Q: The starting design is an antibody Fv against an MmcQ-like protein from Lactiplantibacillus.

Target: MTEKELIQLVLDQTDGELSFPFNRPGQKSTVIFSVIKHRSNHKIIAMVYTQKGQVLIDVKLTPAQNDELRLSAGVEPGYHMNNRYWTTIKVNDTVVSHTELTNIILESARLTR

Starting design: VH: EVQLVQSGAEVKKPGASVKVSCKASGYDSTNGAVYWVRQAPGQGLEWIGEISRLLGRTNFNEKFKSRATLTVDTSTSTAYLELSSLRSEDTAVYYCARMTLRMYWGQGTLVTVSS VL: DIQMTQSPSSLSASVGDRVTITCKASQNIGRHLAWFQQKPGKAPKGLIYSAKKLFSGVPSRFSGSGSGTDFTLTISSLQPEDFATYYCQQNYRYPYTFGQGTKVEIK

Predicted complex (target, then binder):
């Protein structure tokens, strides 16, 4: 799964819109963060980026959901986000299936409404 | 350390139902996905379905959807597979499994369906 | 449904041999492929997830490669405890289908 395919998956499954709030002029970042927010309330559903050759997605879940999901290989406390609520999934290097990833994206969208 | 312990072997007649239990012991909970696989004698593995209380979803192989029920009792950390309208071709070993950092499988439950 | 086809169906090998098993998916599954080992009368054991990642506790003589439709499990130096049946499984899309298995026998 490429970064572009992952962004499209999030956009297809949610009412999200894409933005790049962390890649503004004058900032020296080597990572481009694709931020998908609800159109209605502008809360972040997911953040998609590539770092060290890994395609990554950050999603918001409850602390209890995060504790359970992080037992899975390739699922870690959120990078760059409050890791009590945010979890990073290494989408090409995880036991999380493509279908389960889709369900996790939908849950993040539900929790951020 | 997590272990999955399944209920004992069963002998059933065609048309009956069977309910196989899968109890998680140790720290690991059943809020994550539990999936079920079967293996007929001398045959390969066949995925039946999965249940995830974390995401509130149950998903089935369409072959079993009309006859299979997956449930979880979180108070006892036990997952269940119920298969109804049994036929002789349902004779198999039934396994529960969890996909975490370590892959966990139950020991298997032999279900024999004979007249 | 995504069909998974393993090759060969069986093979005979000696201790110390390099063993290669292939698995082909009927459609692109990315890296959503796992490998399992099963001995007679035992539950399957996880070897590889995400095509190339070892589960915890799996010996380094096991390796996996591939993406898309073509995948390979390799045992670099076969050991006596490796005589078993090996299955691939896709976890890209329901139902999570298995290959038909490859039996590795001593000879």
């Amino acid at each position: 799964m490429t970064e572009k395919e992952l962004i499209q998956l999030v956009l297809d499954q949610t009412d999200g819109e894409l933005s790049f709030p962390f890649n503004r002029p004058g900032q020296k970042s080597t990572v481009i963060f694709s931020v998908i927010k609800h159109r209605s309330n502008h809360k972040i559903i997911a953040m998609v980026y590539t770092q060290k050759g890994q395609v990554l997605i950050d999603v918001k879940l409850t602390p209890a959901q995060n504790d359970e999901l992080r037992l899975s290989a390739g699922v870690e406390p959120g990078y760059h986000m409050n890791n009590r609520y945010w979890t990073t999934i290494k989408v090409n290097d995880t036991v999380v299936s493509h279908t389960e990833l889709t369900n996790i994206i939908l849950e993040s969208a539900r929790l951020t409404r | 350390e997590v272990q999955l312990v399944q209920s004992g072997a069963e002998v059933k007649k065609p048309g009956a139902s069977v309910k196989v239990s899968c109890k998680a012991s140790g720290y690991d909970s059943t809020n994550g996905a539990v999936y079920w696989v079967r293996q007929a004698p001398g045959q390969g593995l066949e995925w039946i379905g999965e249940i995830s209380r974390l995401l509130g979803r149950t998903n089935f192989n369409e072959k079993f959807k009309s006859r299979a029920t997956l449930t979880v009792d979180t108070s006892t950390s036990t997952a269940y597979l119920e298969l109804s309208s049994l036929r002789s071709e349902d004779t198999a070993v039934y396994y529960c499994a969890r996909m975490t950092l370590r892959m966990y499988w139950g020991q298997g439950t032999l279900v024999t369906v004979s007249s | 449904d995504i069909q998974m086809t393993q090759s060969p169906s069986s093979l005979s090998a000696s201790v110390g041999d390099r063993v290669t098993i292939t698995c082909k998916a009927s459609q692109n599954i990315g890296r959503h492929l796992a490998w399992f080992q099963q001995k007679p009368g035992k539950a399957p054991k996880g070897l590889i997830y995400s095509a190339k990642k070892l589960f915890s506790g799996v010996p380094s003589r096991f390796s996996g490669s591939g993406s898309g439709t073509d995948f390979t499990l390799t045992i670099s130096s076969l050991q006596p405890e490796d005589f078993a049946t090996y299955y691939c499984q896709q976890n890209y899309r329901y139902p999570y289908t298995f290959g038909q298995g490859t039996k590795v026998e001593i000879k």

How does it sit?

A: All structures and binding changes here are computational predictions, not observations. Numbering runs sequentially along each chain, and binder residues are marked VH or VL.

VH meets the target's helices: VH Arg98 forms a salt bridge with target Glu68, and VH Leu101 makes a backbone-to-backbone hydrogen bond with target Leu71. VL follows the target from Asn92 to Thr99, pairing VL Arg31 and Lys53 with the acidic Asp93 in that stretch.

Q: What comes of VH Met99 to Arg with VH Leu101 to Thr?

A: The variant scores about level with the start, which remains the running best. The pose shifts, and VH residue 99 trades target Val95 for Leu71. VH Thr101 loses the backbone bond to target Leu71 and only grazes Asp67. These contacts don't explain the even result.

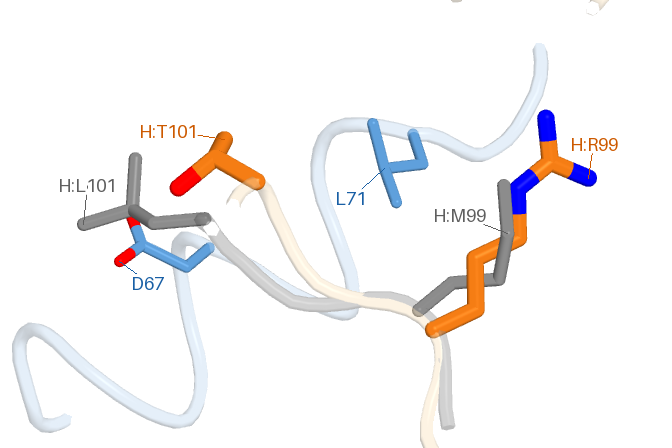
VH Met99 to Arg and Leu101 to Thr near target Asp67 and Leu71, with the old binder overlaid on the new pose, old side chains gray, new ones orange and target residues blue. These views use one predicted model apiece and draw its polar contacts as dashes; only those that persist from model to model count as bonds in the text.

Q: And VL Tyr49 to Met, Phe55 to Val and Tyr92 to Ser?

A: The predicted effect is negative, and no reliable pose emerges. VL Tyr49 and Phe55 normally cover target Val95, while VL Tyr92 rests against target His98. Losing three rings plausibly costs packing, though their shares can't be separated.

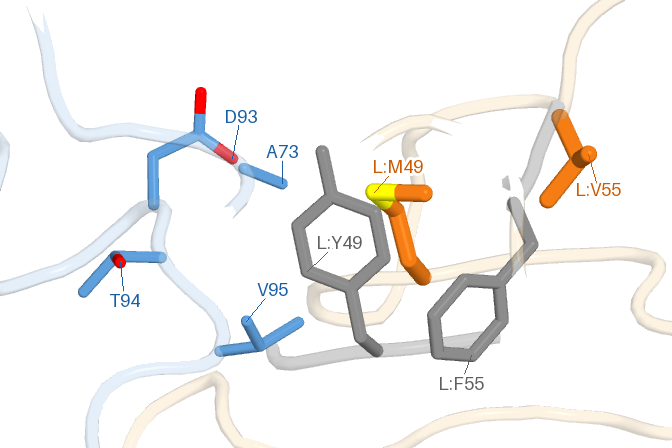
VL Tyr49 to Met and Phe55 to Val beside target Ala73, Thr94 and Val95.

Q: What about VH Leu101 to Asn with VL Tyr49 to Leu?

A: This is expected to be a weaker binder than the start. Both original residues touch target Ala73, so that nonpolar contact may suffer, but the variant's placement is uncertain.

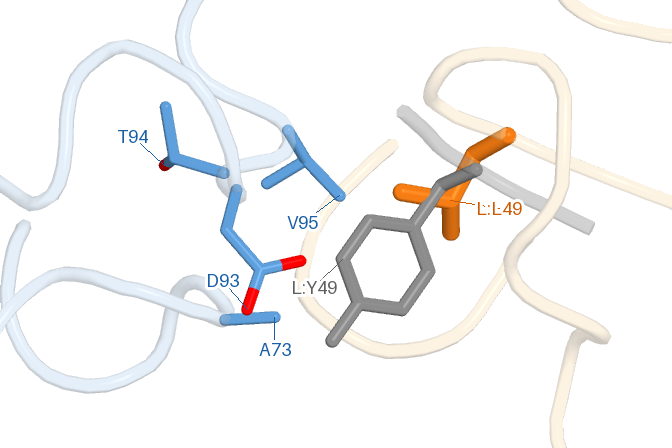
VL Tyr49 to Leu beside target Ala73, Thr94 and Val95.

Q: How does VL His32 to Phe fare?

A: It scores far above the start and becomes the running best. Where the histidine lies against target His98, phenylalanine reaches Ser97 too, and VH Leu55 gains contact with target Glu107. A larger, less polar ring seems to fit this surface better.

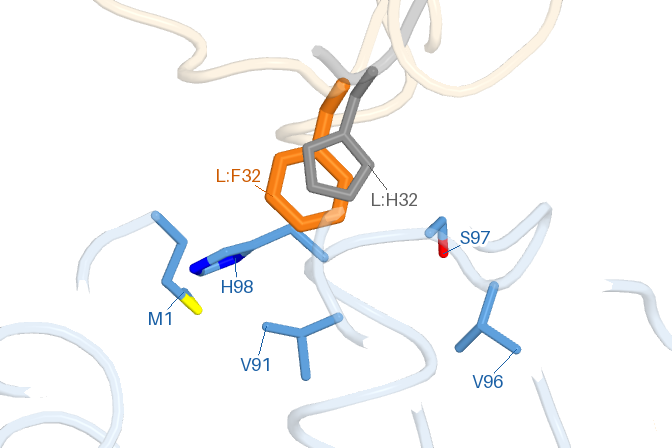
VL His32 to Phe with target Val91, Ser97 and His98.

Q: And VL Tyr94 to Val?

A: The predicted effect is roughly neutral, so tyrosine stays. Either side chain leans on target Thr99, suggesting that this packing needs no ring.

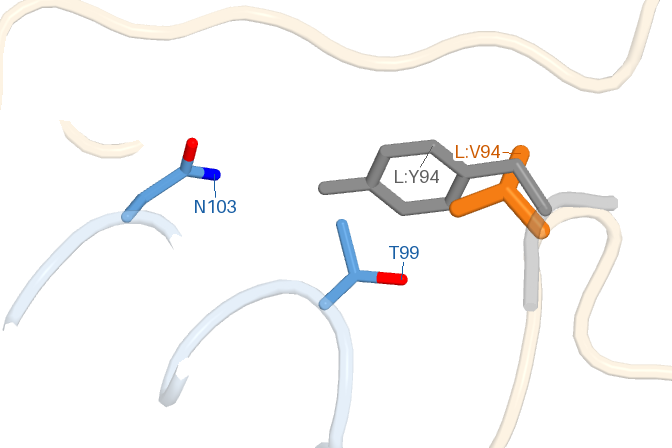
VL Tyr94 to Val near target Thr99 and Asn103.

Q: What happens with VL Tyr92 to Ser and Arg93 to Asn?

A: The variant scores below the running best. Serine only brushes target His98, where tyrosine packs, while VL residue 93 hardly reaches target Thr99 in either form. The lost packing is the likelier cause, though it isn't isolated.

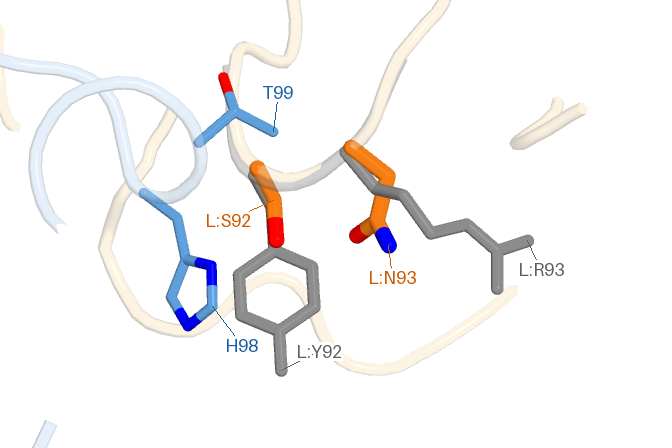
VL Tyr92 to Ser and Arg93 to Asn by target His98 and Thr99.

Q: And VL Arg31 to Lys with Ser50 to Glu?

A: A much weaker binder is expected, with no dependable pose. In the running best, VL Arg31 forms a salt bridge with target Asp93, and VL Ser50 hydrogen-bonds to the target backbone at Asn92 and Asp93. Lysine keeps the positive charge, but glutamate may crowd this loop and repel the aspartate.

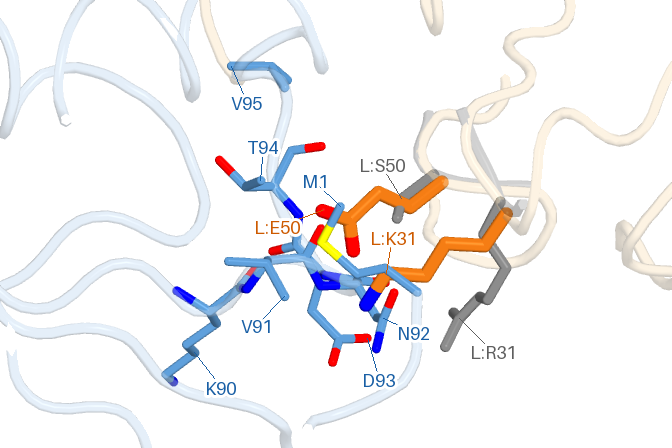
VL Arg31 to Lys and Ser50 to Glu, overlaid on the earlier pose near target Asn92 and Asp93.

Q: What about VH Leu54 to Tyr, VH Leu101 to Trp and VL Phe32 to Gln?

A: The predicted effect is strongly negative. VH Tyr54 hydrogen-bonds to target Gln65 but gives up leucine's packing on Glu68. VH Trp101 loses the backbone bond to target Leu71, and VL Gln32 leaves target Ser97 and His98. Target Glu68 also loses its bonds to VH Gly32 and Arg98. The bulky rings may unseat VH, but no single replacement can be blamed.

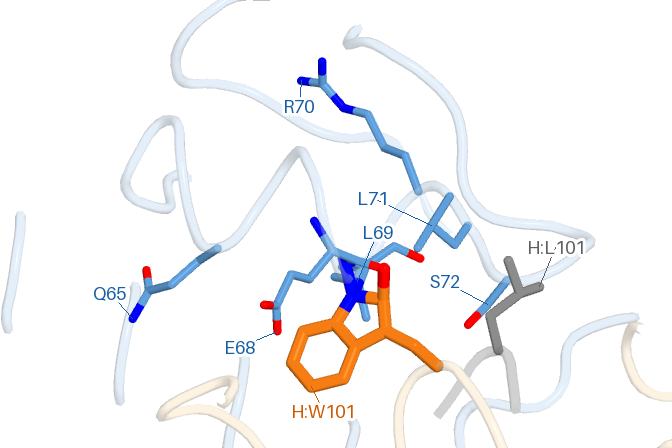
VH Leu101 to Trp near target Arg70, Leu71 and Ser72, with the old binder overlaid on the new pose.

Q: And VL Asn91 to Leu with Tyr96 to His?

A: This is expected to be a much stronger binder, and both replacements join the running best. VL Leu91 keeps the packing on target Ser97 and the backbone bond with His98, now with a nonpolar side chain. VL His96 lets go of target Ser97 but still hydrogen-bonds to Thr99. New hydrogen bonds link the VL Tyr92 backbone to target His98, and VL Tyr94 to target Asn103. Together the pair may seat this binder loop better.

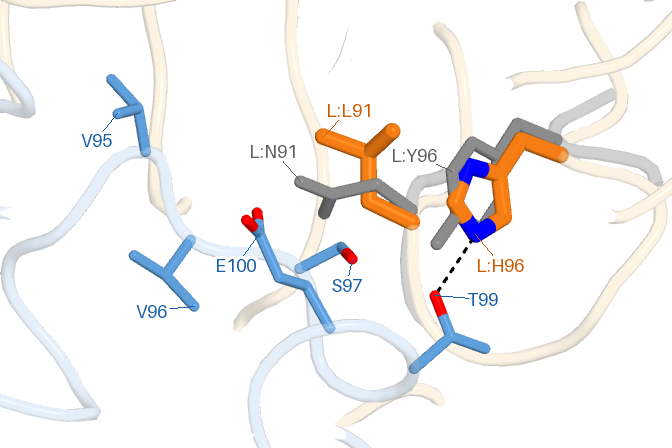
VL Asn91 to Leu and Tyr96 to His around target Ser97 and Thr99.

Q: How about VH Leu54 to Thr, VH Thr100 to Val and VL Tyr92 to Trp?

A: The variant scores far below the running best and can't be placed with confidence. The original residues touch target Gln65 and Glu68, Leu71, and His98, respectively. Which disturbance matters is unclear.

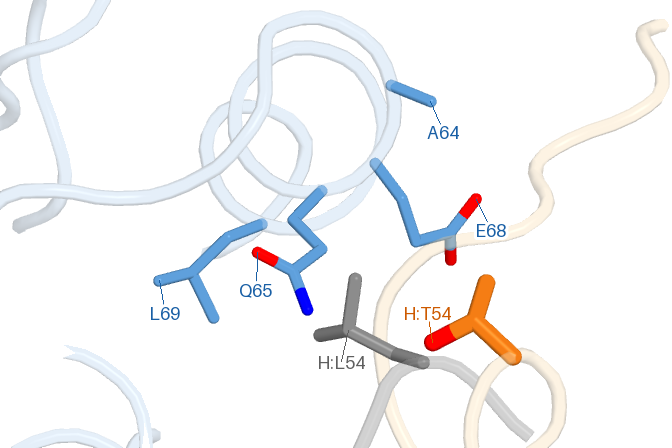
VH Leu54 to Thr, overlaid on the earlier pose near target Gln65 and Glu68.

Q: And VH Thr100 to Leu alone?

A: Its predicted effect is strongly negative. Threonine sits against target Leu71, whereas leucine finds no lasting contact. The site may need threonine's compact shape, its hydroxyl, or both.

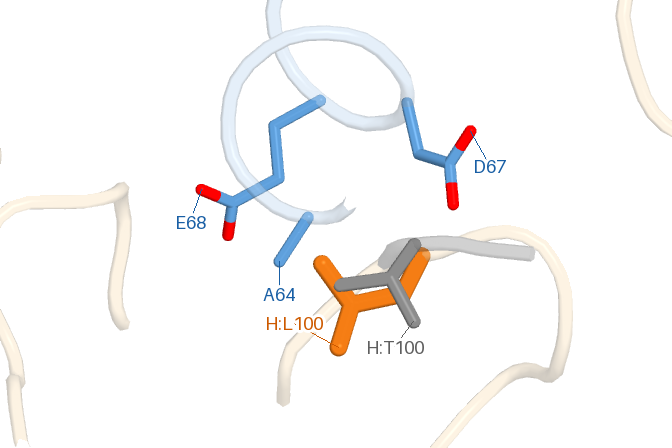
VH Thr100 to Leu with target Ala64, Asp67 and Glu68, the old binder overlaid on the new pose.

Q: What comes of VL Tyr49 to Phe with VL His96 back to Tyr?

A: A far weaker binder is predicted. VL Phe49 still covers target Ala73, Thr94 and Val95. VL Tyr96 bonds to target Ser97 instead of Thr99, and VL Tyr94 loses its bond to target Asn103. That rearrangement may be the cost, but other hydrogen bonds appear, so the contacts don't fully explain the drop.

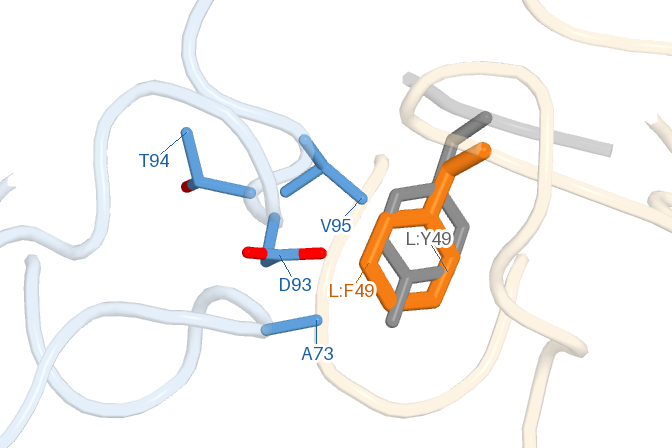
VL Tyr49 to Phe beside target Ala73, Asp93, Thr94 and Val95.

Q: And VH Arg53 to His, VH Leu101 to Pro and VL Arg31 to Ser?

A: This scores far below the running best, with an unresolved pose. VH Arg53 has no stable contact to lose, while VL Arg31 rests on target Asn92. Proline lacks an amide hydrogen and constrains the loop, so it could disrupt the backbone bond to target Leu71.

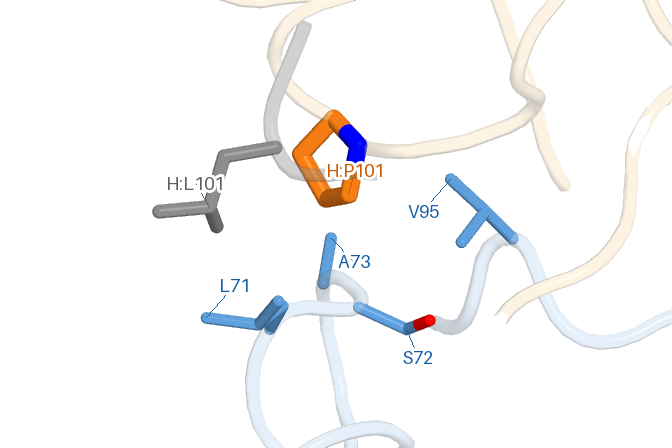
VH Leu101 to Pro, overlaid on the earlier pose near target Leu71, Ser72 and Ala73.

Q: What about VH Ala33 to Leu, Met99 to Asp and Leu101 to Lys?

A: The predicted effect is positive, and all three carry forward. VH Lys101 keeps the contacts with target Leu71 and Ala73 and adds a hydrogen bond to the Arg70 backbone, as suits a long chain with an amine tip. VH Asp99 still touches target Val95, and VH Leu33 just reaches target Glu100. The new bond may help, although none of the three is isolated. One possible drawback is that VH Asp28 now lies near the like-charged target Glu68.

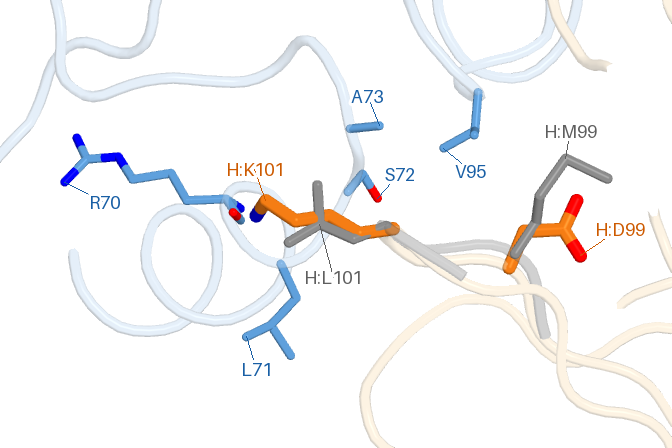
VH Leu101 to Lys and Met99 to Asp with target Arg70, Leu71, Ala73 and Val95.

Q: And VH Leu33 to Lys, VL Lys53 to Asn and VL Tyr92 to Asn?

A: Predicted binding is about unchanged, so the running best stands. VH Lys33 gains a salt bridge with target Glu100, while VL Asn53 trades one with target Asp93 for a hydrogen bond, and these may offset each other. VL Asn92 preserves the contacts with target His98, and the like-charge pairing at target Glu68 disappears.

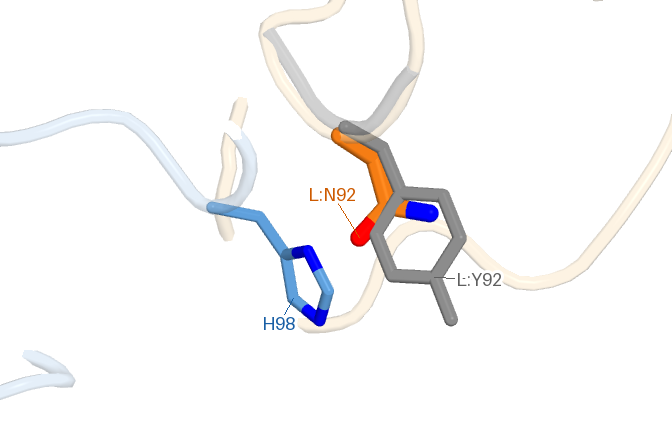
VL Tyr92 to Asn beside target His98.

Q: Which design is best overall?

A: The one combining VH Leu33, Asp99 and Lys101 with VL Phe32, Leu91 and His96. It is expected to be a much stronger binder than the start, and its interface is predicted with confidence.

Final design: VH: EVQLVQSGAEVKKPGASVKVSCKASGYDSTNGLVYWVRQAPGQGLEWIGEISRLLGRTNFNEKFKSRATLTVDTSTSTAYLELSSLRSEDTAVYYCARDTKRMYWGQGTLVTVSS VL: DIQMTQSPSSLSASVGDRVTITCKASQNIGRFLAWFQQKPGKAPKGLIYSAKKLFSGVPSRFSGSGSGTDFTLTISSLQPEDFATYYCQQLYRYPHTFGQGTKVEIK

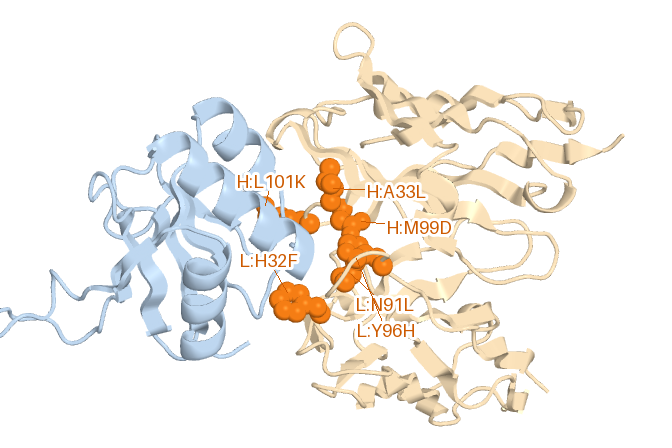
The final complex, with the target pale blue, the binder pale orange and side chains that differ from the start as orange spheres.

Q: What does this target want from a binder?

A: Along target Ser97 to Thr99, the predictions favor a nonpolar ring at VL 32, VL Leu91 paired with His96, and a side chain at VL 92 that reaches target His98. Around target Asp93 and Val95, they favor keeping rings at VL 49 and 55, a small hydrogen-bonding residue at VL 50 and positive charge nearby.

At target Glu68 to Leu71, they favor the VH Arg98 salt bridge, threonine at VH 100, and a residue such as lysine at VH 101 that bonds to the target backbone. They argue against leucine at VH 100 and, from combined replacements only, against proline or tryptophan at VH 101, glutamate at VL 50 and serine at VL 92.